Fitting a nanobody to a charged and greasy surface

How does a binder grip a surface where positive charges sit among hydrophobic side chains? Lysine and arginine have charged tips that need water or a polar partner, while their carbon stems, like proline and leucine, offer something to pack against. This mixture marks our site on a polymerase nucleotidyl transferase domain-containing protein from unclassified Candidatus Micrarchaeota.

The target sequence is: MASKADLSIARKFKSELAKRIPLTKMILFGSRAHGKSGKESDFDFIIVSPKFKKMEWCDRSIRLYDCWKPLIPIDMLCYDPDEFEKYKKSLSTVKQAVEQGIVV

The starting binder, a nanobody of 119 residues, is: EVQLVESGGGLVQPGGSLRLSCAASGFTGDDYLDSWVRQAPGKGLEWVSYISSGGGSINYADSVKGRFTISRDNSKNTLYLQMNSLRAEDTASYYCARYNLGSVDDDVWGQGTLVTVSS

Computed backbone of the complex, before any changes:
Amino acid sequence: MASKADLSIARKFKSELAKRIPLTKMILFGSRAHGKSGKESDFDFIIVSPKFKKMEWCDRSIRLYDCWKPLIPIDMLCYDPDEFEKYKKSLSTVKQAVEQGIVV
Amino acid sequence: EVQLVESGGGLVQPGGSLRLSCAASGFTGDDYLDSWVRQAPGKGLEWVSYISSGGGSINYADSVKGRFTISRDNSKNTLYLQMNSLRAEDTASYYCARYNLGSVDDDVWGQGTLVTVSS
Repeated sequence: MASKADLSIARKFKSELAKRIPLTKMILFGSRAHGKSGKESDFDFIIVSPKFKKMEWCDRSIRLYDCWKPLIPIDMLCYDPDEFEKYKKSLSTVKQAVEQGIVV
Repeated sequence: EVQLVESGGGLVQPGGSLRLSCAASGFTGDDYLDSWVRQAPGKGLEWVSYISSGGGSINYADSVKGRFTISRDNSKNTLYLQMNSLRAEDTASYYCARYNLGSVDDDVWGQGTLVTVSS
């Protein structure tokens, strides 16, 4: 149960990302998704796009930080669609984000 | 030089169908992904569907799955979106976009075509 302010921030970020990549899914997870966050808590996102398929893990998020405008820390987990489908079954962080996060 | 041009939008009743076209010209290379993205009035961009250049990778947003079909005709360098069982919430400007795979470099977008679903 994320706050209205946090959801507005997430939707603005989604709109900026959609200009750069074919954004097939974005999930807000972690403390901001549960509404139990302090003002200094990170925003945690899963970002899914076929654009990541041929990119090394560490390169996927670098060019996307320009889309993040708030002065609040952000953590991005960037997967291609095949990886996302695989990892939502096998990685606890991704599985929990799918079950308990908010699709933006 | 490079260009994407959408067509086929218009006014349609709920439950109706439309086929959008996106003609591509001036592109080189064969490792790309074409997608449809839409923007409802006053809303942000929403990805609708994509298809890879070889046609082997196709995907849809949950909101359109089962109702919309993306396809392409490589001999005509044209991307299509067949939209069936249209609903009021499908009202939007529909854009086609071409992306190079493996990079977040600049994409190419069309101008958009307006689809209005209304009684």

Every structure and binding outcome here is computed, and none is measured. Numbering runs sequentially along each chain, without an antibody scheme. Target residues are always labelled as such, and all others belong to the binder, whose binding loops are CDR1, CDR2 and CDR3. Each mutant is made from, and compared with, the parent sequence, meaning the best design so far.

Problem: Describe the effect on predicted affinity of Y to I at position 50, Y to G at position 99 and S to I at position 103.

Solution: Predicted affinity falls sharply, so the parent sequence stays. Y50 in CDR2 rests against target T24 and P50. In CDR3, Y99 covers target I21, P22 and K51, and S103 makes a backbone hydrogen bond to target K51. The mutant cannot be placed reliably, so its contacts are unknown, but removing two rings plausibly costs much of the packing.

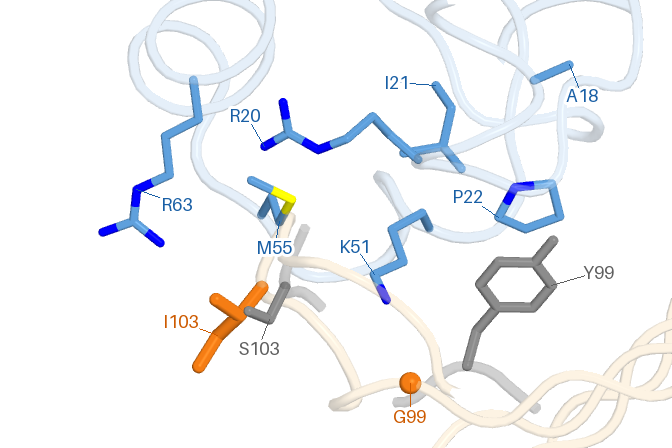
Y to G at position 99 and S to I at position 103, with old side chains gray, new ones orange, and target residues including I21, P22 and K51 blue. Throughout, dashed lines are the polar contacts of just the one model drawn; the text goes by what most predictions agree on, which may be fewer bonds.

Problem: What do Y to F at position 50, G to S at position 102 and D to T at position 107 do to affinity?

Solution: They lower predicted affinity and are dropped. Phenylalanine keeps the ring of Y50 without its hydroxyl. In CDR3, G102 only grazes target K51, K54 and M55, and D107 grazes target K19. With no dependable model of the mutant, the cause stays open.

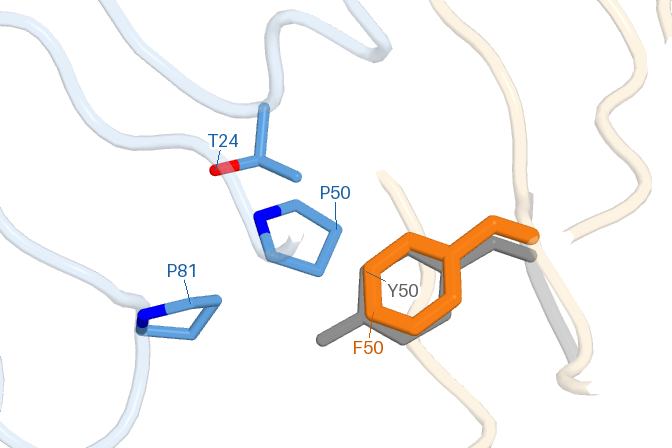
Y to F at position 50, with target T24, P50 and P81.

Problem: Do D to L at position 31 and Y to L at position 50 leave binding unchanged?

Solution: No, predicted binding goes far down, and neither change is kept. D31 in CDR1 forms a salt bridge, a pairing of opposite charges, with target K54. No convincing complex emerges, but leucine can supply neither that charge nor the flat face of Y50.

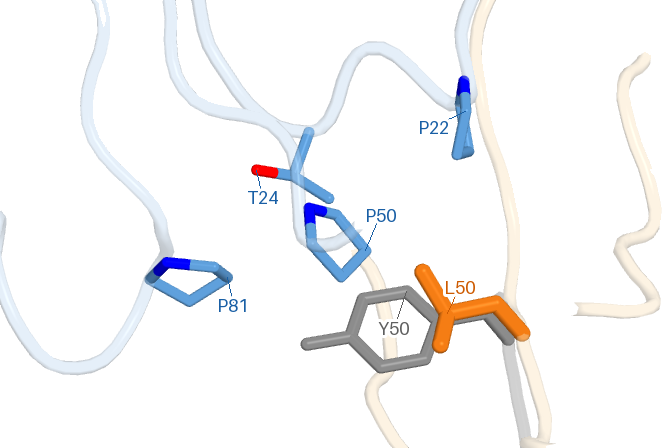
Y to L at position 50, with target P22, T24 and P50.

Problem: Could you say whether S to D at position 57 and Y to F at position 99 are likely to hurt the interaction?

Solution: No, they are predicted to help, and this mutant becomes the parent sequence. S57 in CDR2 has no lasting partner, whereas D57 forms a salt bridge with target K53. F99 keeps the packing on target I21, P22 and K51, suggesting that the hydroxyl is dispensable. Elsewhere, D31 gains packing against target K54, and V104 against target R20. The new charge pair is an attractive explanation, though neither change is tested alone.

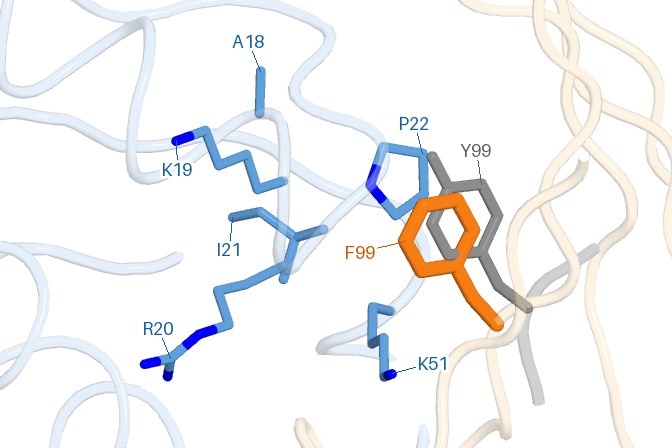
Y to F at position 99, with target I21, P22 and K51.

Problem: What happens to binding with D to E at position 31, Y to H at position 50 and N to G at position 100?

Solution: Predicted binding gets much weaker, and the parent sequence stands. The mutant's placement is uncertain. Glutamate keeps the charge that pairs with target K54 but adds length, and histidine offers target T24 and P50 a smaller, more polar ring. Glycine may loosen CDR3 where N100 makes a backbone hydrogen bond to target K51.

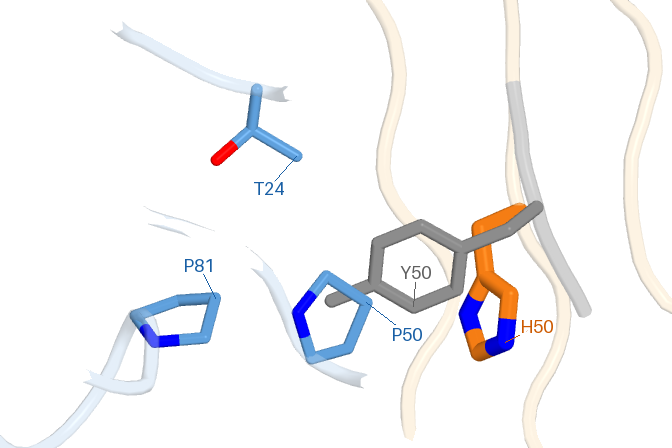
Y to H at position 50, laid onto the parent's pose, with target T24, P50 and P81.

Problem: Describe the effect on predicted affinity of L to V at position 33, L to D at position 101 and V to I at position 104.

Solution: Predicted affinity falls, so the changes are discarded. D101 turns a glancing contact with target K54 into a salt bridge, and I104 adds target I21 and K51 to valine's partners, target R20 and L64. However, the shorter V33 in CDR1 nearly lets go of target P50, and D31 stops packing against target K54. These losses may outweigh the gains.

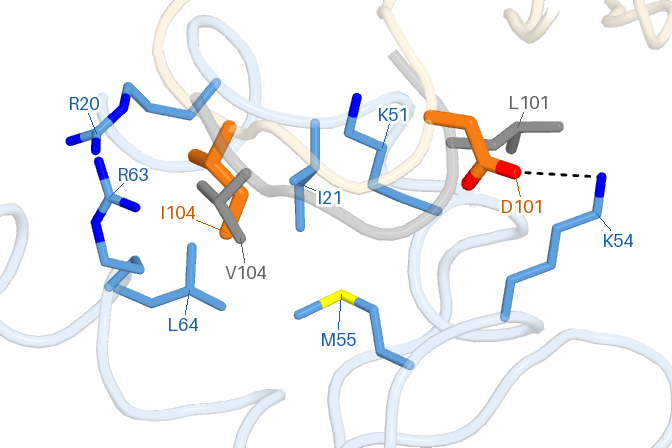
V to I at position 104 and L to D at position 101, with target R20, K54 and L64.

Problem: What do G to S at position 29, D to S at position 30 and V to F at position 104 do to affinity?

Solution: They raise predicted affinity, giving a new parent sequence. Where V104 meets target R20 and L64, F104 spreads across target K51, M55, R63 and L64. A broad ring probably suits this patch of hydrophobic side chains and carbon stems. Positions 29 and 30 make no steady contact before or after, though they could influence the shape of CDR1. The gain comes despite D31 losing its packing against target K54.

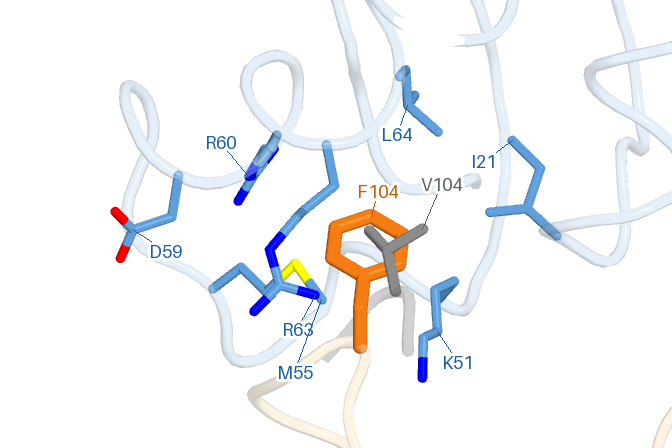
V to F at position 104, with target K51, M55, R63 and L64.

Problem: Do L to F at position 33, F to V at position 99 and L to W at position 101 leave binding unchanged?

Solution: No, predicted binding drops steeply, and the mutant is set aside. It has no trustworthy bound structure. Valine may fall short of target I21 and P22, which F99 covers, while larger rings at 33 and 101 may crowd target P50.

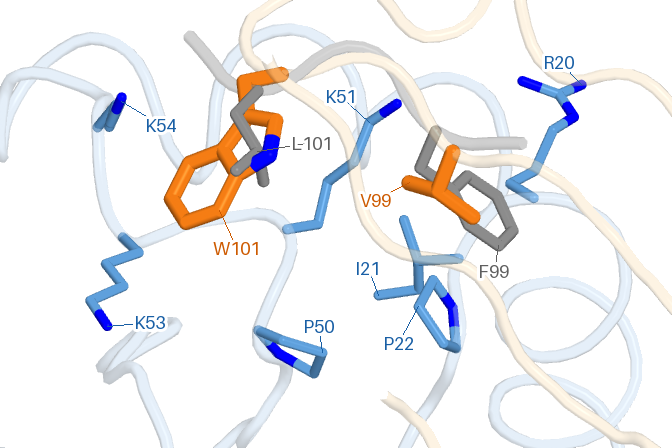
F to V at position 99 and L to W at position 101, with target I21, P22 and P50.

Problem: Are D to K at position 31, F to P at position 99 and L to H at position 101 likely to hurt the interaction?

Solution: Yes, they are predicted to hurt it badly and are not kept. Lysine puts a like charge where D31 pairs with target K54, proline removes the F99 ring and constrains the backbone, and histidine makes a marginal contact more polar. These remain inferences, since the mutant finds no clear placement.

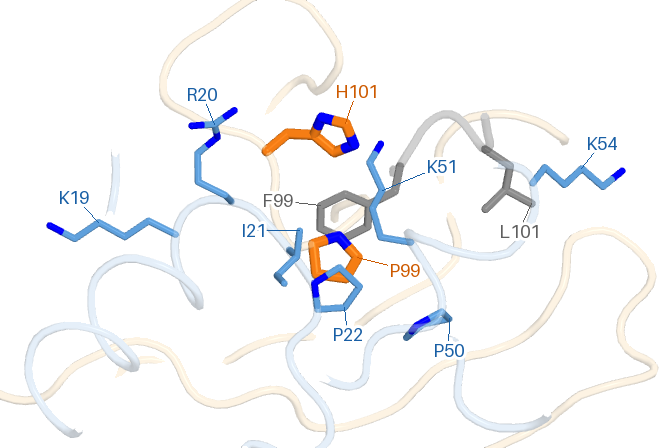
L to H at position 101 and F to P at position 99, laid onto the parent's pose, with target I21, P22 and K54.

Problem: What happens to binding with Y to L at position 50 and D to W at position 57?

Solution: Predicted binding weakens greatly, leaving the parent sequence in place. The new contacts cannot be read, but the mutant lacks both the ring that meets target T24 and P50 and the acid that pairs with target K53.

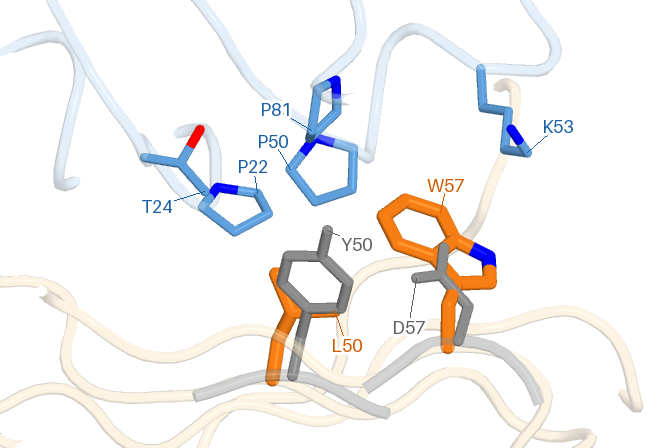
Y to L at position 50 and D to W at position 57, with target T24, P50 and K53.

Problem: Describe the effect on predicted affinity of D to Y at position 31 and D to E at position 57.

Solution: Predicted affinity falls sharply, and both changes are dropped. Tyrosine cannot replace the salt bridge to target K54, and glutamate might overreach target K53. Without a reliable complex or separate tests, the blame cannot be divided.

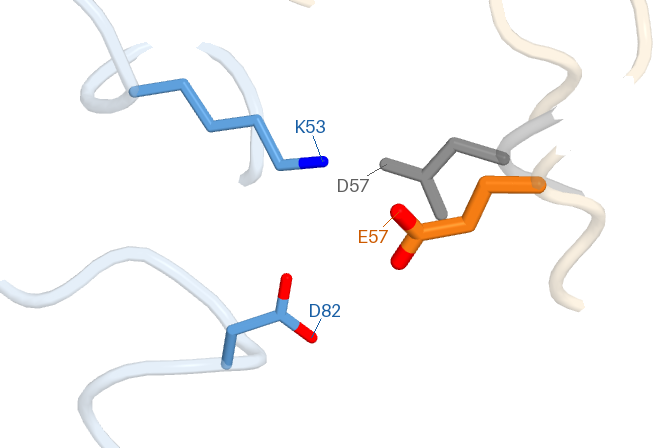
D to E at position 57, laid onto the parent's pose, with target K53 and D82.

Problem: What do L to W at position 33, L to H at position 101 and S to L at position 103 do to affinity?

Solution: They lower predicted affinity greatly, so the parent sequence stays. W33 keeps target P50 and adds target K51, and H101 settles against target K54, but L103 loses the backbone hydrogen bond to target K51. Framework residue L45 trades packing on target A18 for a backbone hydrogen bond to target S15, and F99 picks up target R20. The added bulk may shift the binder into a poorer fit.

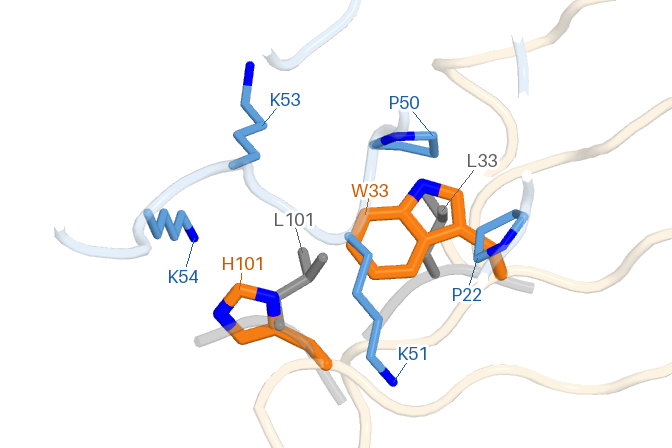
L to H at position 101 and L to W at position 33, with target P50, K51 and K54.

Problem: Do L to T at position 33 and Y to H at position 50 leave binding unchanged?

Solution: No, predicted binding goes down, and neither is kept. Both new residues still meet target P50, but H50 loses target T24. L45 again gains its bond to target S15, and F99 its contact with target R20. Smaller, more polar side chains probably cover the proline patch less well.

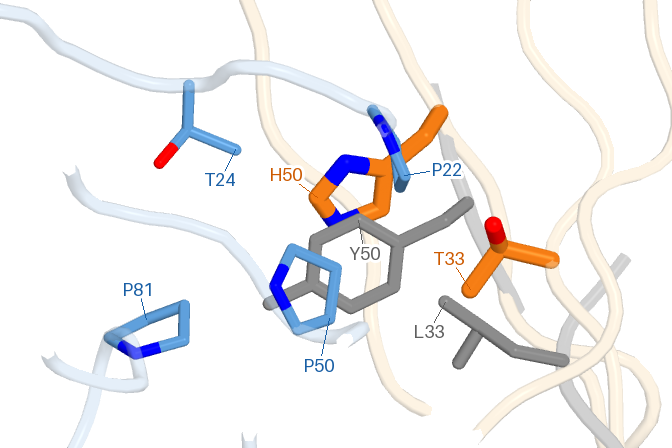
Y to H at position 50 and L to T at position 33, with target T24 and P50.

Problem: Could you say whether D to I at position 31 and S to Y at position 103 are likely to hurt the interaction?

Solution: Yes, the predicted harm is large, and the mutant is discarded. No dependable pose results. Isoleucine removes the charge facing target K54, while tyrosine adds bulk where S103 bonds to target K51.

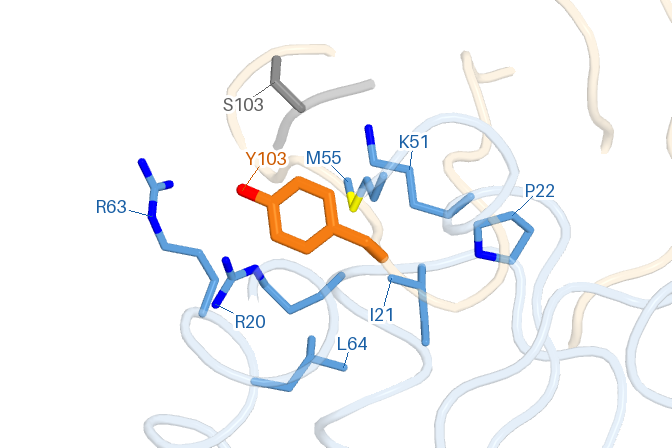
S to Y at position 103, laid onto the parent's pose, with target K51, M55 and R63.

Problem: What happens to binding with D to L at position 31, S to L at position 35 and S to Y at position 103?

Solution: Predicted binding gets weaker, and the parent sequence stands. Y103 retains the backbone hydrogen bond to target K51, so that bond does not require serine. L35 presses on target P22, which S35 only skims, but framework residue W47 loses that same contact. L31 merely brushes target K54, making the missing salt bridge a reasonable suspect.

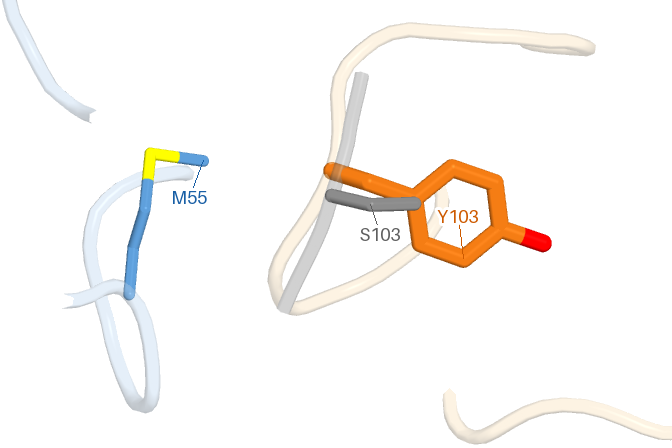
S to Y at position 103, with target M55.

Problem: Describe the effect on predicted affinity of F to Y at position 99 and F to V at position 104.

Solution: Predicted affinity falls a long way, so both phenylalanines stay. Y99 touches target P22 and K51 instead of target I21 and P22. V104 keeps target R63 but gives up target K51, M55 and L64. Because both changes restore starting residues, this supports the phenylalanines as a pair, without separating their contributions.

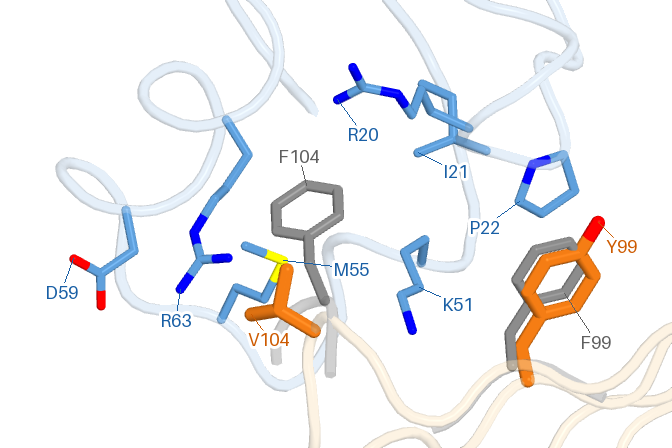
F to V at position 104 and F to Y at position 99, with target P22, K51, M55 and R63.

Problem: What do D to E at position 57, F to M at position 99 and L to K at position 101 do to affinity?

Solution: They lower predicted affinity severely and are dropped. The bound arrangement is unresolved. Flexible methionine may cover target I21 and P22 less well than a ring, lysine may be repelled by target K54, and glutamate may pair awkwardly with target K53.

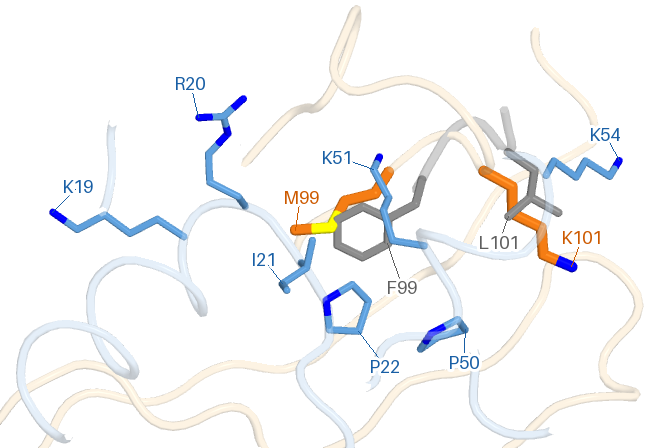
F to M at position 99 and L to K at position 101, with target I21, P22 and K54.

Problem: Do Y to S at position 50 and N to E at position 100 leave binding unchanged?

Solution: No, predicted binding goes down, and the parent sequence is retained. E100 preserves the backbone hydrogen bond to target K51. S50 loses target T24 and P50 and only grazes target P22, so lost packing seems the likelier cause.

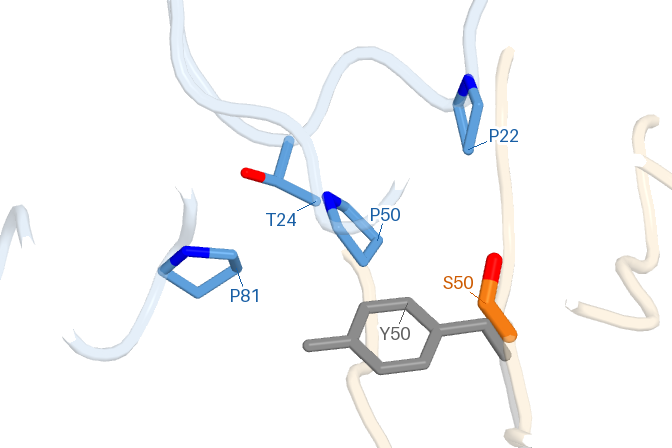
Y to S at position 50, with target P22, T24 and P50.

Problem: Are G to D at position 54, G to S at position 56 and G to L at position 102 likely to hurt the interaction?

Solution: No, they are predicted to help, and all are carried forward. Binder positions 54 and 56 still have no steady partner, and L102, like glycine, only brushes target K54 and M55, so these contacts do not explain the gain. Nearby, L101 now packs against target K51, and F104 reaches target R60. Replacing flexible glycines may steady the loops, and D54 may complement the site's positive charge from a distance.

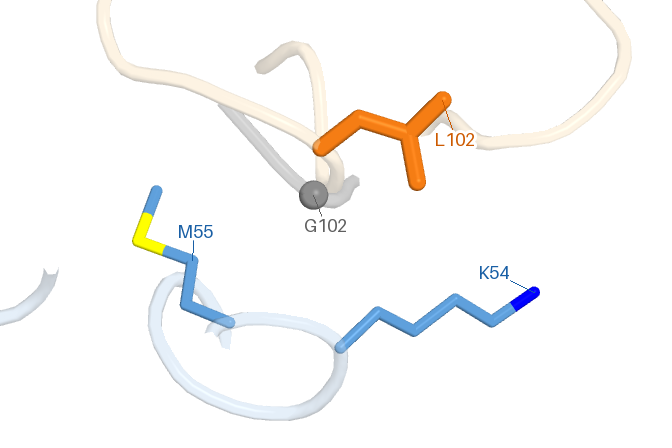
G to L at position 102, with target K54 and M55.

That mutant is the best design overall. It is predicted to bind far better than the start, with moderate confidence in the modelled interface, and it carries S29, S30, D54, S56, D57, F99, L102 and F104.

Its sequence is: EVQLVESGGGLVQPGGSLRLSCAASGFTSSDYLDSWVRQAPGKGLEWVSYISSDGSDINYADSVKGRFTISRDNSKNTLYLQMNSLRAEDTASYYCARFNLLSFDDDVWGQGTLVTVSS

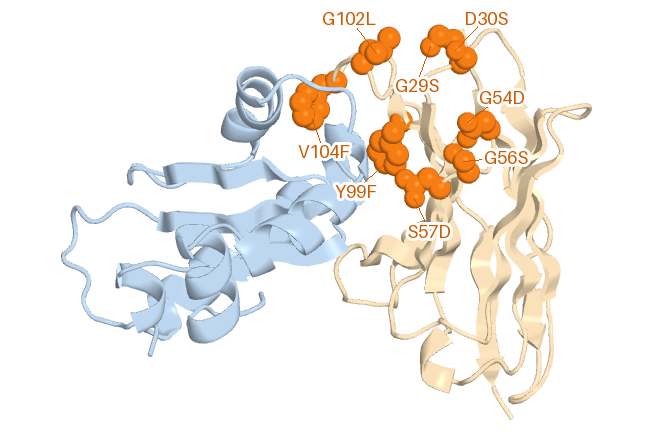
The whole final complex, with the target pale blue, the binder pale orange and side chains that differ from the start as orange spheres.

What does this target want from a binder? The predictions favor aromatic packing supported by well-placed acids. They favor tyrosine at 50 against target T24 and P50, phenylalanine at 99 against target I21 and P22, and phenylalanine at 104 across target K51, M55, R60, R63 and L64. Aspartates at 31, 57, 105 and 107 pair with target K54, K53, R63 and K51, respectively. Leucines at 33 and 101 add packing, while N100 and S103 hold target K51 through backbone hydrogen bonds. Framework residues L45, W47 and W109 cover target A18, K19, P22 and T24, although they, like D105, are never varied.

The predictions disfavor replacing Y50, D31 or D57, even with close relatives, removing the ring at 99, exchanging the leucines at 33 and 101, or enlarging S103. Every mutant combines changes, so these preferences are inferred from patterns. They also caution against adding a contact at the expense of an existing one without checking how the whole interface fares.